# A nanobody against a Parcubacteria adenylate kinase

The surface we are looking at was a largely helical patch on adenylate kinase from the Parcubacteria group, where a nanobody covered segments from both ends of the chain. Every structure and outcome here came from computational prediction, and nothing was measured at the bench.

The target: MKQSKILNIFLLGLSGAGKGSQALLLKSKFSLELINTGDLLRAIAENKTVFGQKLSAALKKGHLAPNWLTNYLWLNKLLYIPLNKGVILEGSPRSLEQATLLTEVFNWLGRTNYRAIYLKVSEKEVTKRLLARRICTNCGKIVSLELNPTLKKCPYCGGKLKCRADDTPDAIKNRIAFFHKEVKPVISYFQKQKRLIEINGEGTMEEVHYRILASLKSIK

The starting nanobody: QVQLVESGGGLVQSGDSLRLSCTASGRLSRFIIVGWYRQAPGKRRELVADILNERYEDYADSVKGRFTISRDNTKDTVYLQMNSLKPEDTAVYYCNAISRQNLQSYWGKGTQVTVSS

The predicted pose of the binder on its target:
């Protein structure tokens, strides 16, 4: 079986580490298909079903969704992506169980050129970023209040801004605790396989992006 | 509303040079990345060259040493100087820019470059 050179990326890091911005930049640079399991989970949590309400309550507290649901969501998206198109995952893997299944599936599909990129940002900095984060209720775009703390309306469409349900101080604290408990083993898992790229996520978006690109070139 | 307009394409002989231009409808500084992609018949669109943050140039291996990307913020224009052209450089060349504010990707309509042997 011919080994694929098609690049696949798994973004790891604390919430607020800048994974979303880097995912979009990497998607554009390498023409990747983005699977954002966090977005998929939040969409389900907006349903007025008993299942959606149960998921919403867990996410509000900063708790993780069940592994089986998260795995279903990225698997379902992956099934329809052509093998000649690389994939970038954000929001998964978030546990060792997820990482093990993910690598099993990618290897079985012949998607053997994959790397985990760990964006390292301090807990203080990610907490600051998340507390300043807003989402527009009309267009869905994310807005930061760090530079304009009195901003009341979306600068793109004029819609009302709200906090994400999981960006409260208590939810942020829980997500950080879950990162240390559940995601740190994932980082070790990819490190042992020599598939981990650690990136200093401090600094400007373009500085972080350049560090990622430089690291990817050194592996090629 | 962002518009990117390419110019400078055409038919040339192997070994010739061409310079492509891409003019943005607004300030070029609003983009974190500007660059050029190309698509030959039957092939996927591929990166030719880009500039990250006005500072870091990147080139496809197939064009290194022959092509040079540059930008002129006073004219809000990105250039691709293509030297020592080969028939395999034949493609539609597309200008691409990524907005600093929302990371949205914008594309021009493309300009044809044809290199005959």
């Amino acid at each position: 079986m011919k080994q694929s050179k098609i690049l696949n990326i798994f973004l790891l890091g604390l919430s607020g580490a800048g994974k979303g911005s880097q995912a979009l930049l990497l998607k554009s640079k390498f023409s990747l298909e983005l699977i954002n399991t966090g977005d998929l989970l939040r969409a389900i949590a907006e349903n007025k079903t008993v299942f959606g309400q149960k998921l919403s309550a867990a996410l509000k507290k900063g708790h993780l969704a069940p592994n089986w649901l998260t795995n279903y969501l990225w698997l379902n998206k992956l099934l329809y992506i052509p093998l000649n198109k690389g994939v970038i995952l954000e929001g998964s893997p978030r546990s060792l169980e997820q990482a093990t299944l993910l690598t099993e599936v990618f290897n079985w599909l012949g998607r053997t050129n994959y790397r985990a990129i760990y964006l390292k940002v301090s807990e203080k900095e990610v907490t600051k970023r998340l507390l300043a984060r807003r989402i527009c209720t009309n267009c869905g775009k994310i807005v930061s209040l760090e530079l304009n703390p009195t901003l009341k309306k979306c600068p793109y469409c004029g819609g009302k801004l709200k906090c994400r349900a999981d960006d409260t101080p208590d939810a942020i604290k829980n997500r950080i605790a879950f990162f240390h408990k559940e995601v740190k083993p994932v980082i070790s898992y990819f490190q042992k396989q020599k598939r981990l790229i650690e990136i200093n996520g401090e600094g400007t978006m373009e500085e972080v992006h350049y560090r990622i690109l430089a690291s990817l070139k050194s592996i090629k | 509303q962002v518009q990117l307009v390419e110019s400078g394409g055409g038919l040339v002989q192997s070994g010739d040079s061409l310079r492509l231009s891409c003019t943005a409808s607004g300030r070029l500084s609003r983009f974190i990345i500007v660059g050029w992609y190309r698509q030959a018949p039957g092939k996927r669109r591929e990166l030719v060259a880009d500039i990250l943050n006005e500072r870091y140039e990147d080139y496809a291996d197939s064009v290194k040493g022959r092509f040079t990307i540059s930008r002129d913020n006073t004219k809000d224009t990105v250039y691709l100087q293509m030297n020592s052209l080969k028939p395999e450089d034949t493609a539609v060349y597309y200008c691409n820019a990524i907005s600093r504010q929302n990371l949205q990707s914008y594309w021009g309509k493309g300009t044809q470059v044809t290199v005959s042997s």

Numbering runs sequentially along each chain, not by an antibody scheme. The patch included Ser21, Leu24, Leu25 and Lys29 from the early segment, Met205, Glu206, His209, Tyr210 and Lys217 from the late one, and Tyr156 on a loop. Each design added mutations to the best so far, the incumbent, and was compared with it.

## 1. I33M + D50E

We began with the binder's Ile33, in CDR1, which grazed the target's Leu25 and His209, and Asp50, in CDR2, which formed a salt bridge with Lys29. Predicted binding strength for I33M + D50E fell far below that of the starting design. No reliable pose emerged, so there were no new contacts to read.

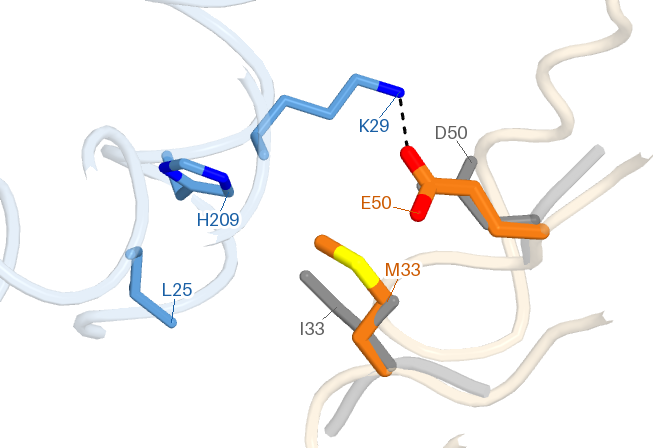
I33M + D50E beside the target's Leu25, Lys29 and His209, with old side chains gray, new ones orange and target residues blue. These views use one predicted model apiece and draw its polar contacts as dashes; the text goes by what most predictions agree on, which may be fewer bonds.

## 2. D50E + Q101M

Here the same lengthening of Lys29's partner came with a mutation at Gln101, in CDR3, which rested on the target's Tyr156. In silico, the pair looked like a large downgrade, again without a dependable pose. The shared D50E became a suspect: glutamate keeps the charge but may carry it too far out.

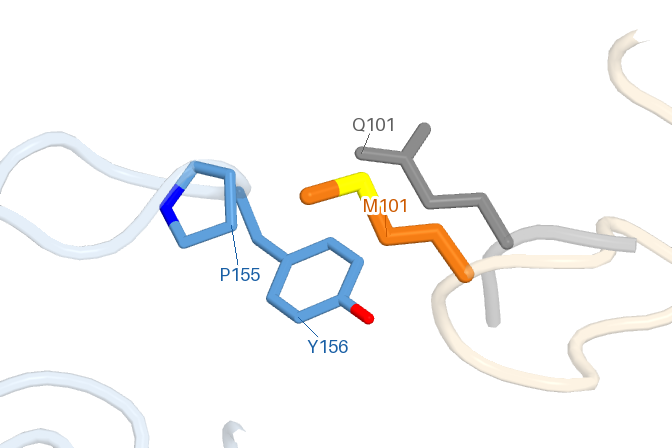
Q101M beside the target's Pro155 and Tyr156.

## 3. L52F + S105L

The binder's Leu52, in CDR2, lay against His209 and Tyr210, while Ser105, in CDR3, brushed Ser28. Recognition of the target was predicted to deteriorate sharply. The placement was uncertain, so crowding by either larger side chain was only a guess.

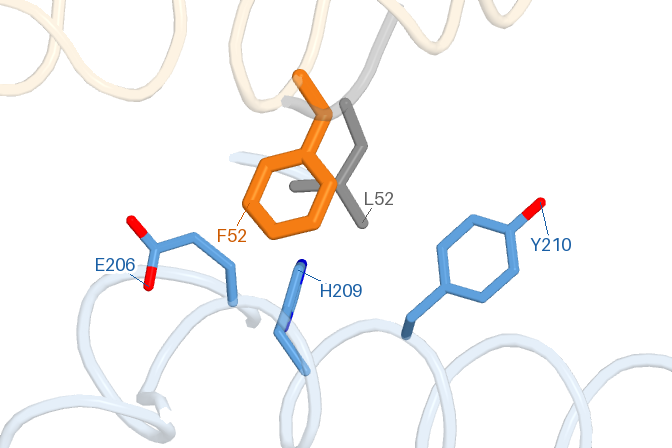
L52F beside the target's Glu206, His209 and Tyr210.

## 4. Q104E + S105E

In CDR3, Gln104 had no lasting contact with the target, and Ser105 only skimmed Ser28. With two glutamates there, the modelled binder held the target more firmly, and this design became the incumbent.

Glu104 formed a salt bridge with the target's Lys141, Glu105 hydrogen-bonded to Ser28, and the binder's Ile98 settled against Leu25. Two underused positions had found polar partners, which plausibly explained the gain, though I cannot divide the credit.

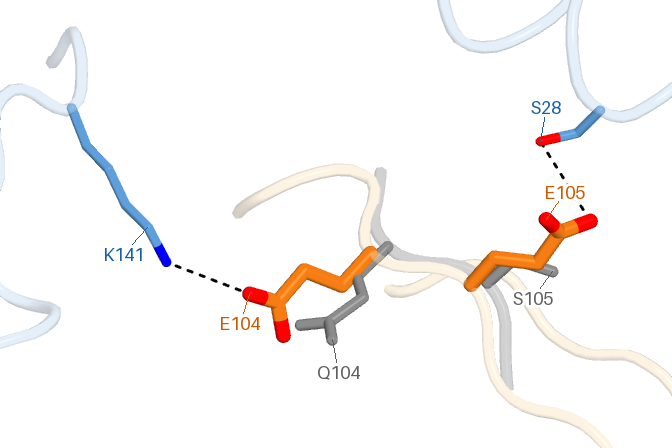
Q104E + S105E beside the target's Ser28 and Lys141.

## 5. I33F + R100F

The binder's Ile33 lightly touched Leu25 and His209, and Arg100, in CDR3, made a salt bridge with Glu206. Computed binding strength was far lower than the incumbent's, with no trustworthy pose. Phenylalanine cannot replace that charge pair, although the added bulk at 33 may also have hurt.

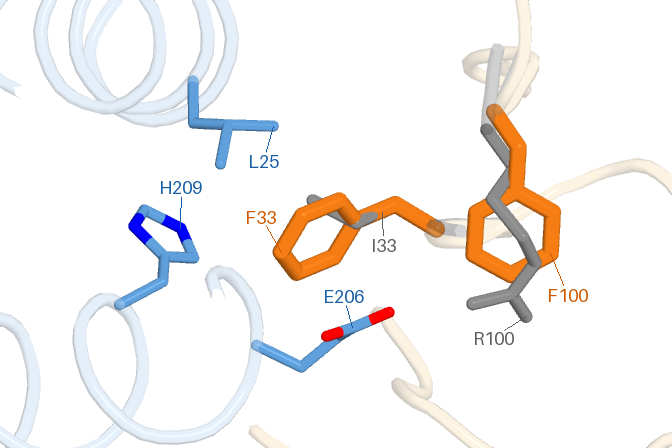
I33F + R100F, laid onto the earlier design's pose, beside the target's Leu25, Glu206 and His209.

## 6. L52A + N53T

Both positions sat in CDR2, with Leu52 against the target's His209 and Tyr210, and Asn53 against Glu206. In the prediction, this looked like a wash, and the incumbent stayed.

Ala52 kept only Tyr210, Thr53 found no steady partner, and the binder's Leu103 lost Leu25. Gains elsewhere may have compensated, including a hydrogen bond from the binder's Asp50 to Tyr210 and packing of Tyr56 on Glu207.

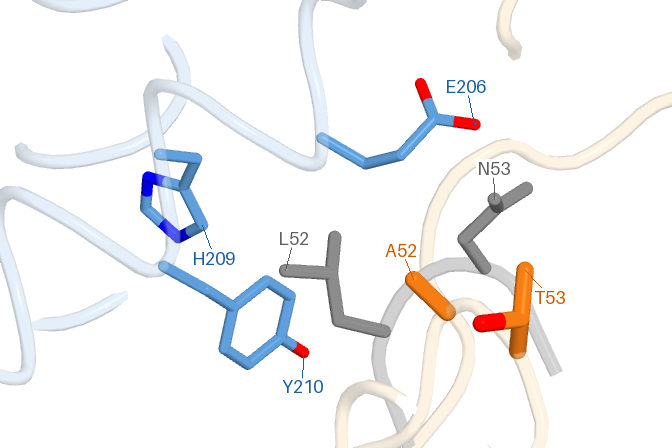
L52A + N53T beside the target's Glu206, His209 and Tyr210.

## 7. L52V + L103Q

The binder's Leu52 leaned on His209 and Tyr210, while Leu103, in CDR3, nestled among Ser21, Leu24, Leu25 and Met205. Recognition was expected to deteriorate.

Val52 touched Glu206 instead. Gln103 kept the same neighbours and hydrogen-bonded to Ser21, but the binder's Gln101 lost a backbone hydrogen bond to Tyr156. One possible cost was putting a polar amide into a mostly greasy pocket.

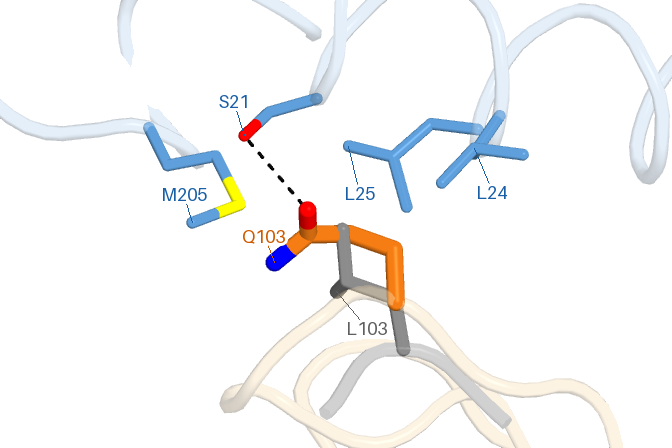
L103Q beside the target's Ser21, Leu24, Leu25 and Met205.

## 8. D50Q + R100M

These mutations neutralized two binder charges, Asp50 opposite Lys29 and Arg100 opposite Glu206. The binder was predicted to hold the target far less firmly, and it had no convincing pose. Losing both salt bridges was the likely reason.

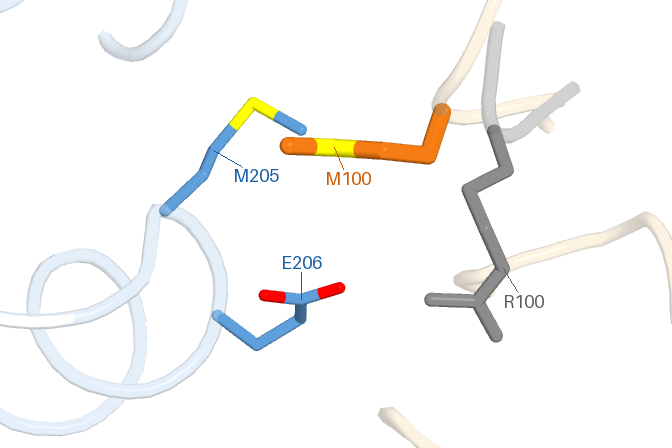
R100M, laid onto the earlier design's pose, beside the target's Met205 and Glu206.

## 9. Y56M + L103H

The binder's Tyr56, in CDR2, packed against Tyr210, and Leu103 occupied the pocket beside Leu24 and Met205. Predicted binding strength dropped far below the incumbent's, leaving no credible placement. A polar ring may have suited that pocket poorly, but an aromatic contact had been removed too.

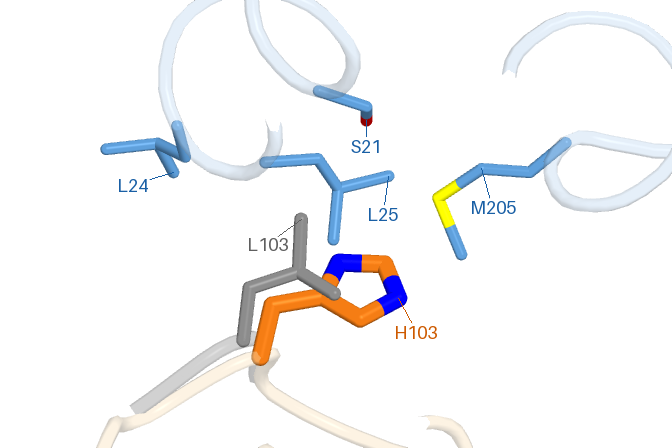
L103H, laid onto the earlier design's pose, beside the target's Ser21, Leu24, Leu25 and Met205.

## 10. D50S + Y56W

Within CDR2, Asp50 paired with the target's Lys29, and Tyr56 rested on Tyr210. Checked in silico, this design looked like a major downgrade.

Ser50 still hydrogen-bonded to Lys29, and Trp56 still met Tyr210. A neutral hydroxyl was probably a poor substitute for the carboxylate, though the larger ring could have shared the blame.

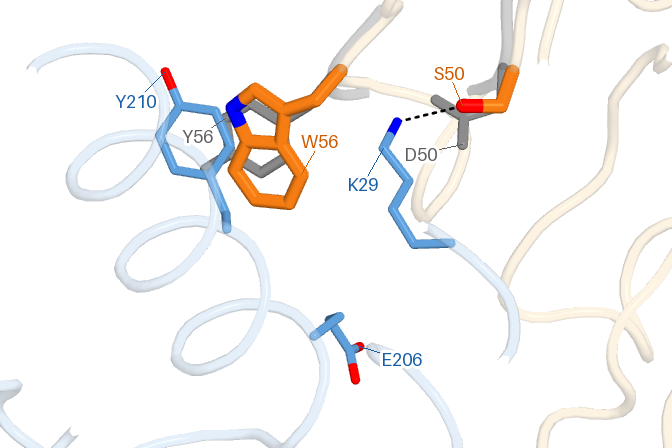
D50S + Y56W beside the target's Lys29, Glu206 and Tyr210.

## 11. L52I + N102F

The binder's Leu52 contacted His209 and Tyr210, and Asn102, in CDR3, lay against Tyr156. Recognition was predicted to continue about unaltered, so the incumbent remained.

Phe102 spread across Lys141, Val143 and Tyr156, and the binder's Glu104 gained a hydrogen bond to Tyr156. However, Gln101 lost its hold on that tyrosine, and Ile52 only grazed the target. Gains and losses apparently cancelled.

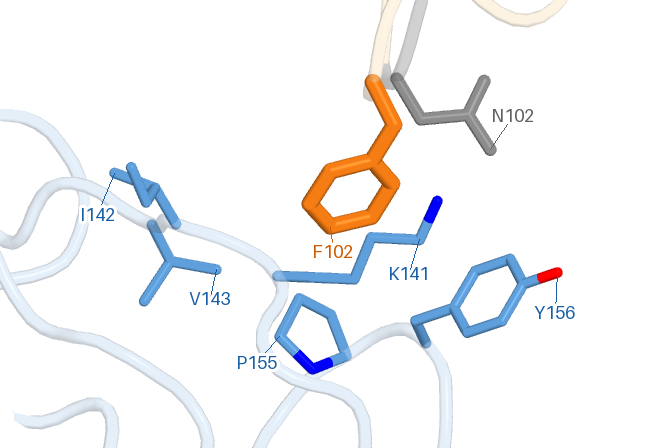
N102F beside the target's Lys141, Ile142, Val143, Pro155 and Tyr156.

## 12. N53G + Q101A

The binder's Asn53 sat against Glu206, while Gln101 both packed on Tyr156 and hydrogen-bonded to it through the backbone. With these smaller residues, the modelled binder held the target more firmly, giving us a new incumbent.

Gly53 hardly reached Glu206, Ala101 preserved both interactions with Tyr156, and the binder's Ile32 regained packing on Leu25. Trimming dispensable side chains may have let the loops seat better, although neither mutation was tested alone.

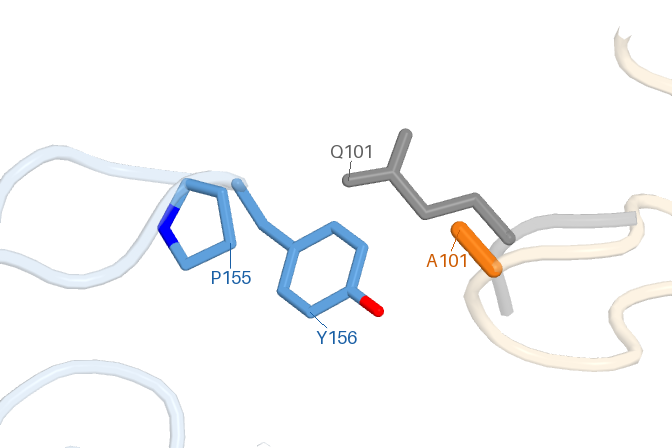
Q101A beside the target's Pro155 and Tyr156.

## 13. L52M + I98Q

By now the binder's Leu52 touched Glu206, His209 and Tyr210, and Ile98, in CDR3, packed against Leu25. Computed binding strength came out lower than the incumbent's.

Met52 kept all three partners. Gln98 traded Leu25 for a hydrogen bond to Ser28, and the binder's Ile32 lost Leu25 as well. Uncovering that hydrophobic residue seemed the likelier cost.

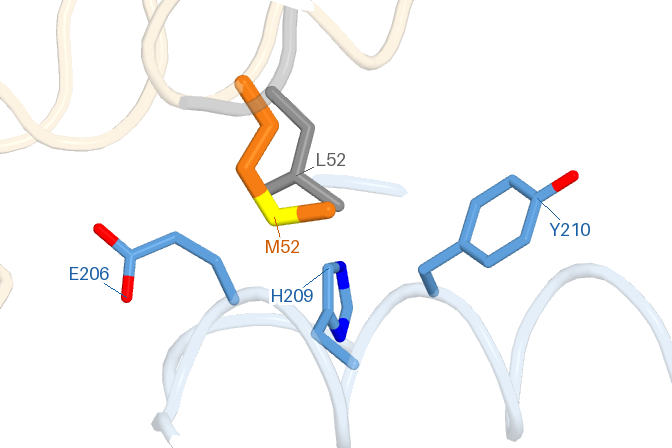
L52M beside the target's Glu206, His209 and Tyr210.

## 14. Y56A + R100Y

The binder's Tyr56 lay on Tyr210, and Arg100 supplied the countercharge to Glu206. In silico, the pair looked like a downgrade.

Ala56 still touched Tyr210, while Tyr100 packed against Glu206 and hydrogen-bonded to it. Both partners survived, but a methyl group and a neutral hydroxyl presumably offered less than a ring and a charge.

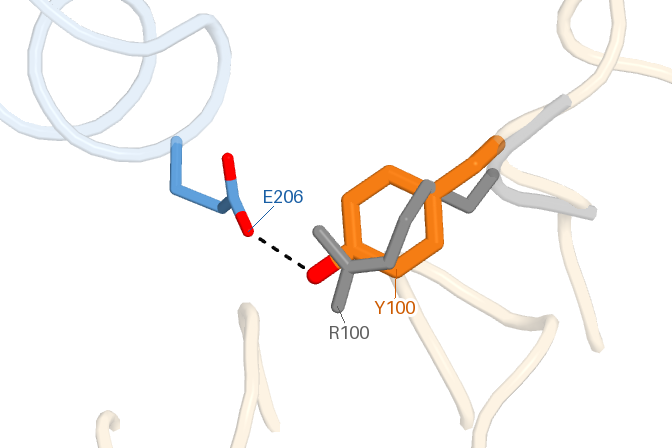
R100Y beside the target's Glu206.

## 15. Y56F + R100I

Again the mutations fell on Tyr56, against the target's Tyr210, and Arg100, bridged to Glu206. Recognition was expected to deteriorate severely.

Phe56 stayed on Tyr210, but Ile100 made no stable contact. Since the ring at 56 survived, abandoning Glu206 was the more plausible cause.

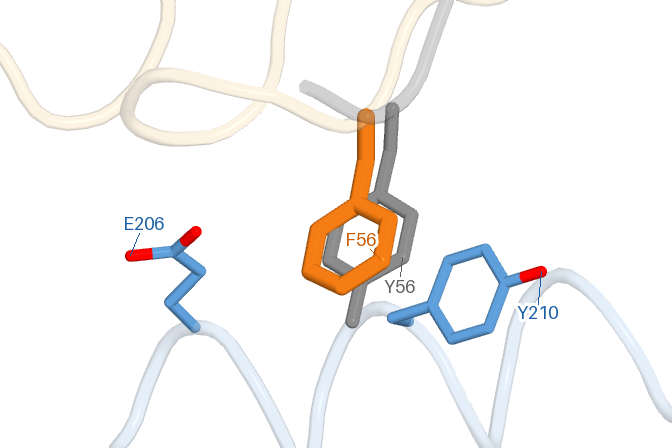
Y56F beside the target's Glu206 and Tyr210.

## What the predictions favored

The best design overall was design 12, carrying N53G + Q101A + Q104E + S105E. It was predicted to bind better than the start, with a confidently modelled interface.

Its sequence: QVQLVESGGGLVQSGDSLRLSCTASGRLSRFIIVGWYRQAPGKRRELVADILGERYEDYADSVKGRFTISRDNTKDTVYLQMNSLKPEDTAVYYCNAISRANLEEYWGKGTQVTVSS

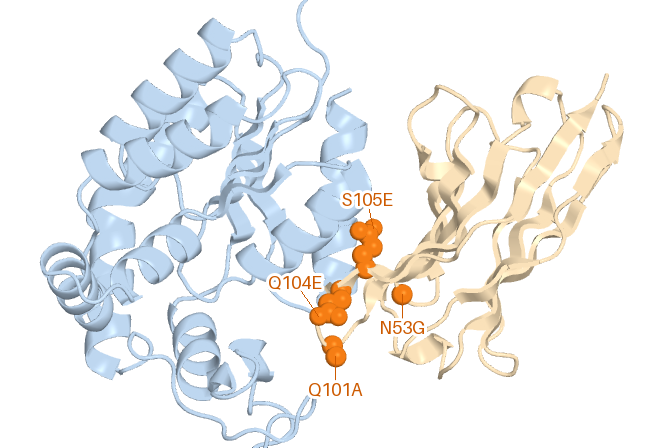
The final complex, with the target pale blue, the binder pale orange and side chains that differ from the start as orange spheres.

So what did this target want? The predictions favored matched charges: the binder's Asp50 against Lys29, Asp58 against Lys29 and Lys217, Arg100 against Glu206, and Glu104 against Lys141. They also favored aliphatic side chains at binder positions 32, 98 and 103 around the target's Leu25, and Tyr56 against Tyr210. Small residues served at 53 and 101, while position 52 tolerated alanine or isoleucine without a gain.

Because mutations came in pairs, these preferences remained inferences. The predictions argued against replacing Asp50, even with glutamate, removing the charge at 100, enlarging 33 or 52, changing Tyr56, or putting polar side chains at 98 and 103.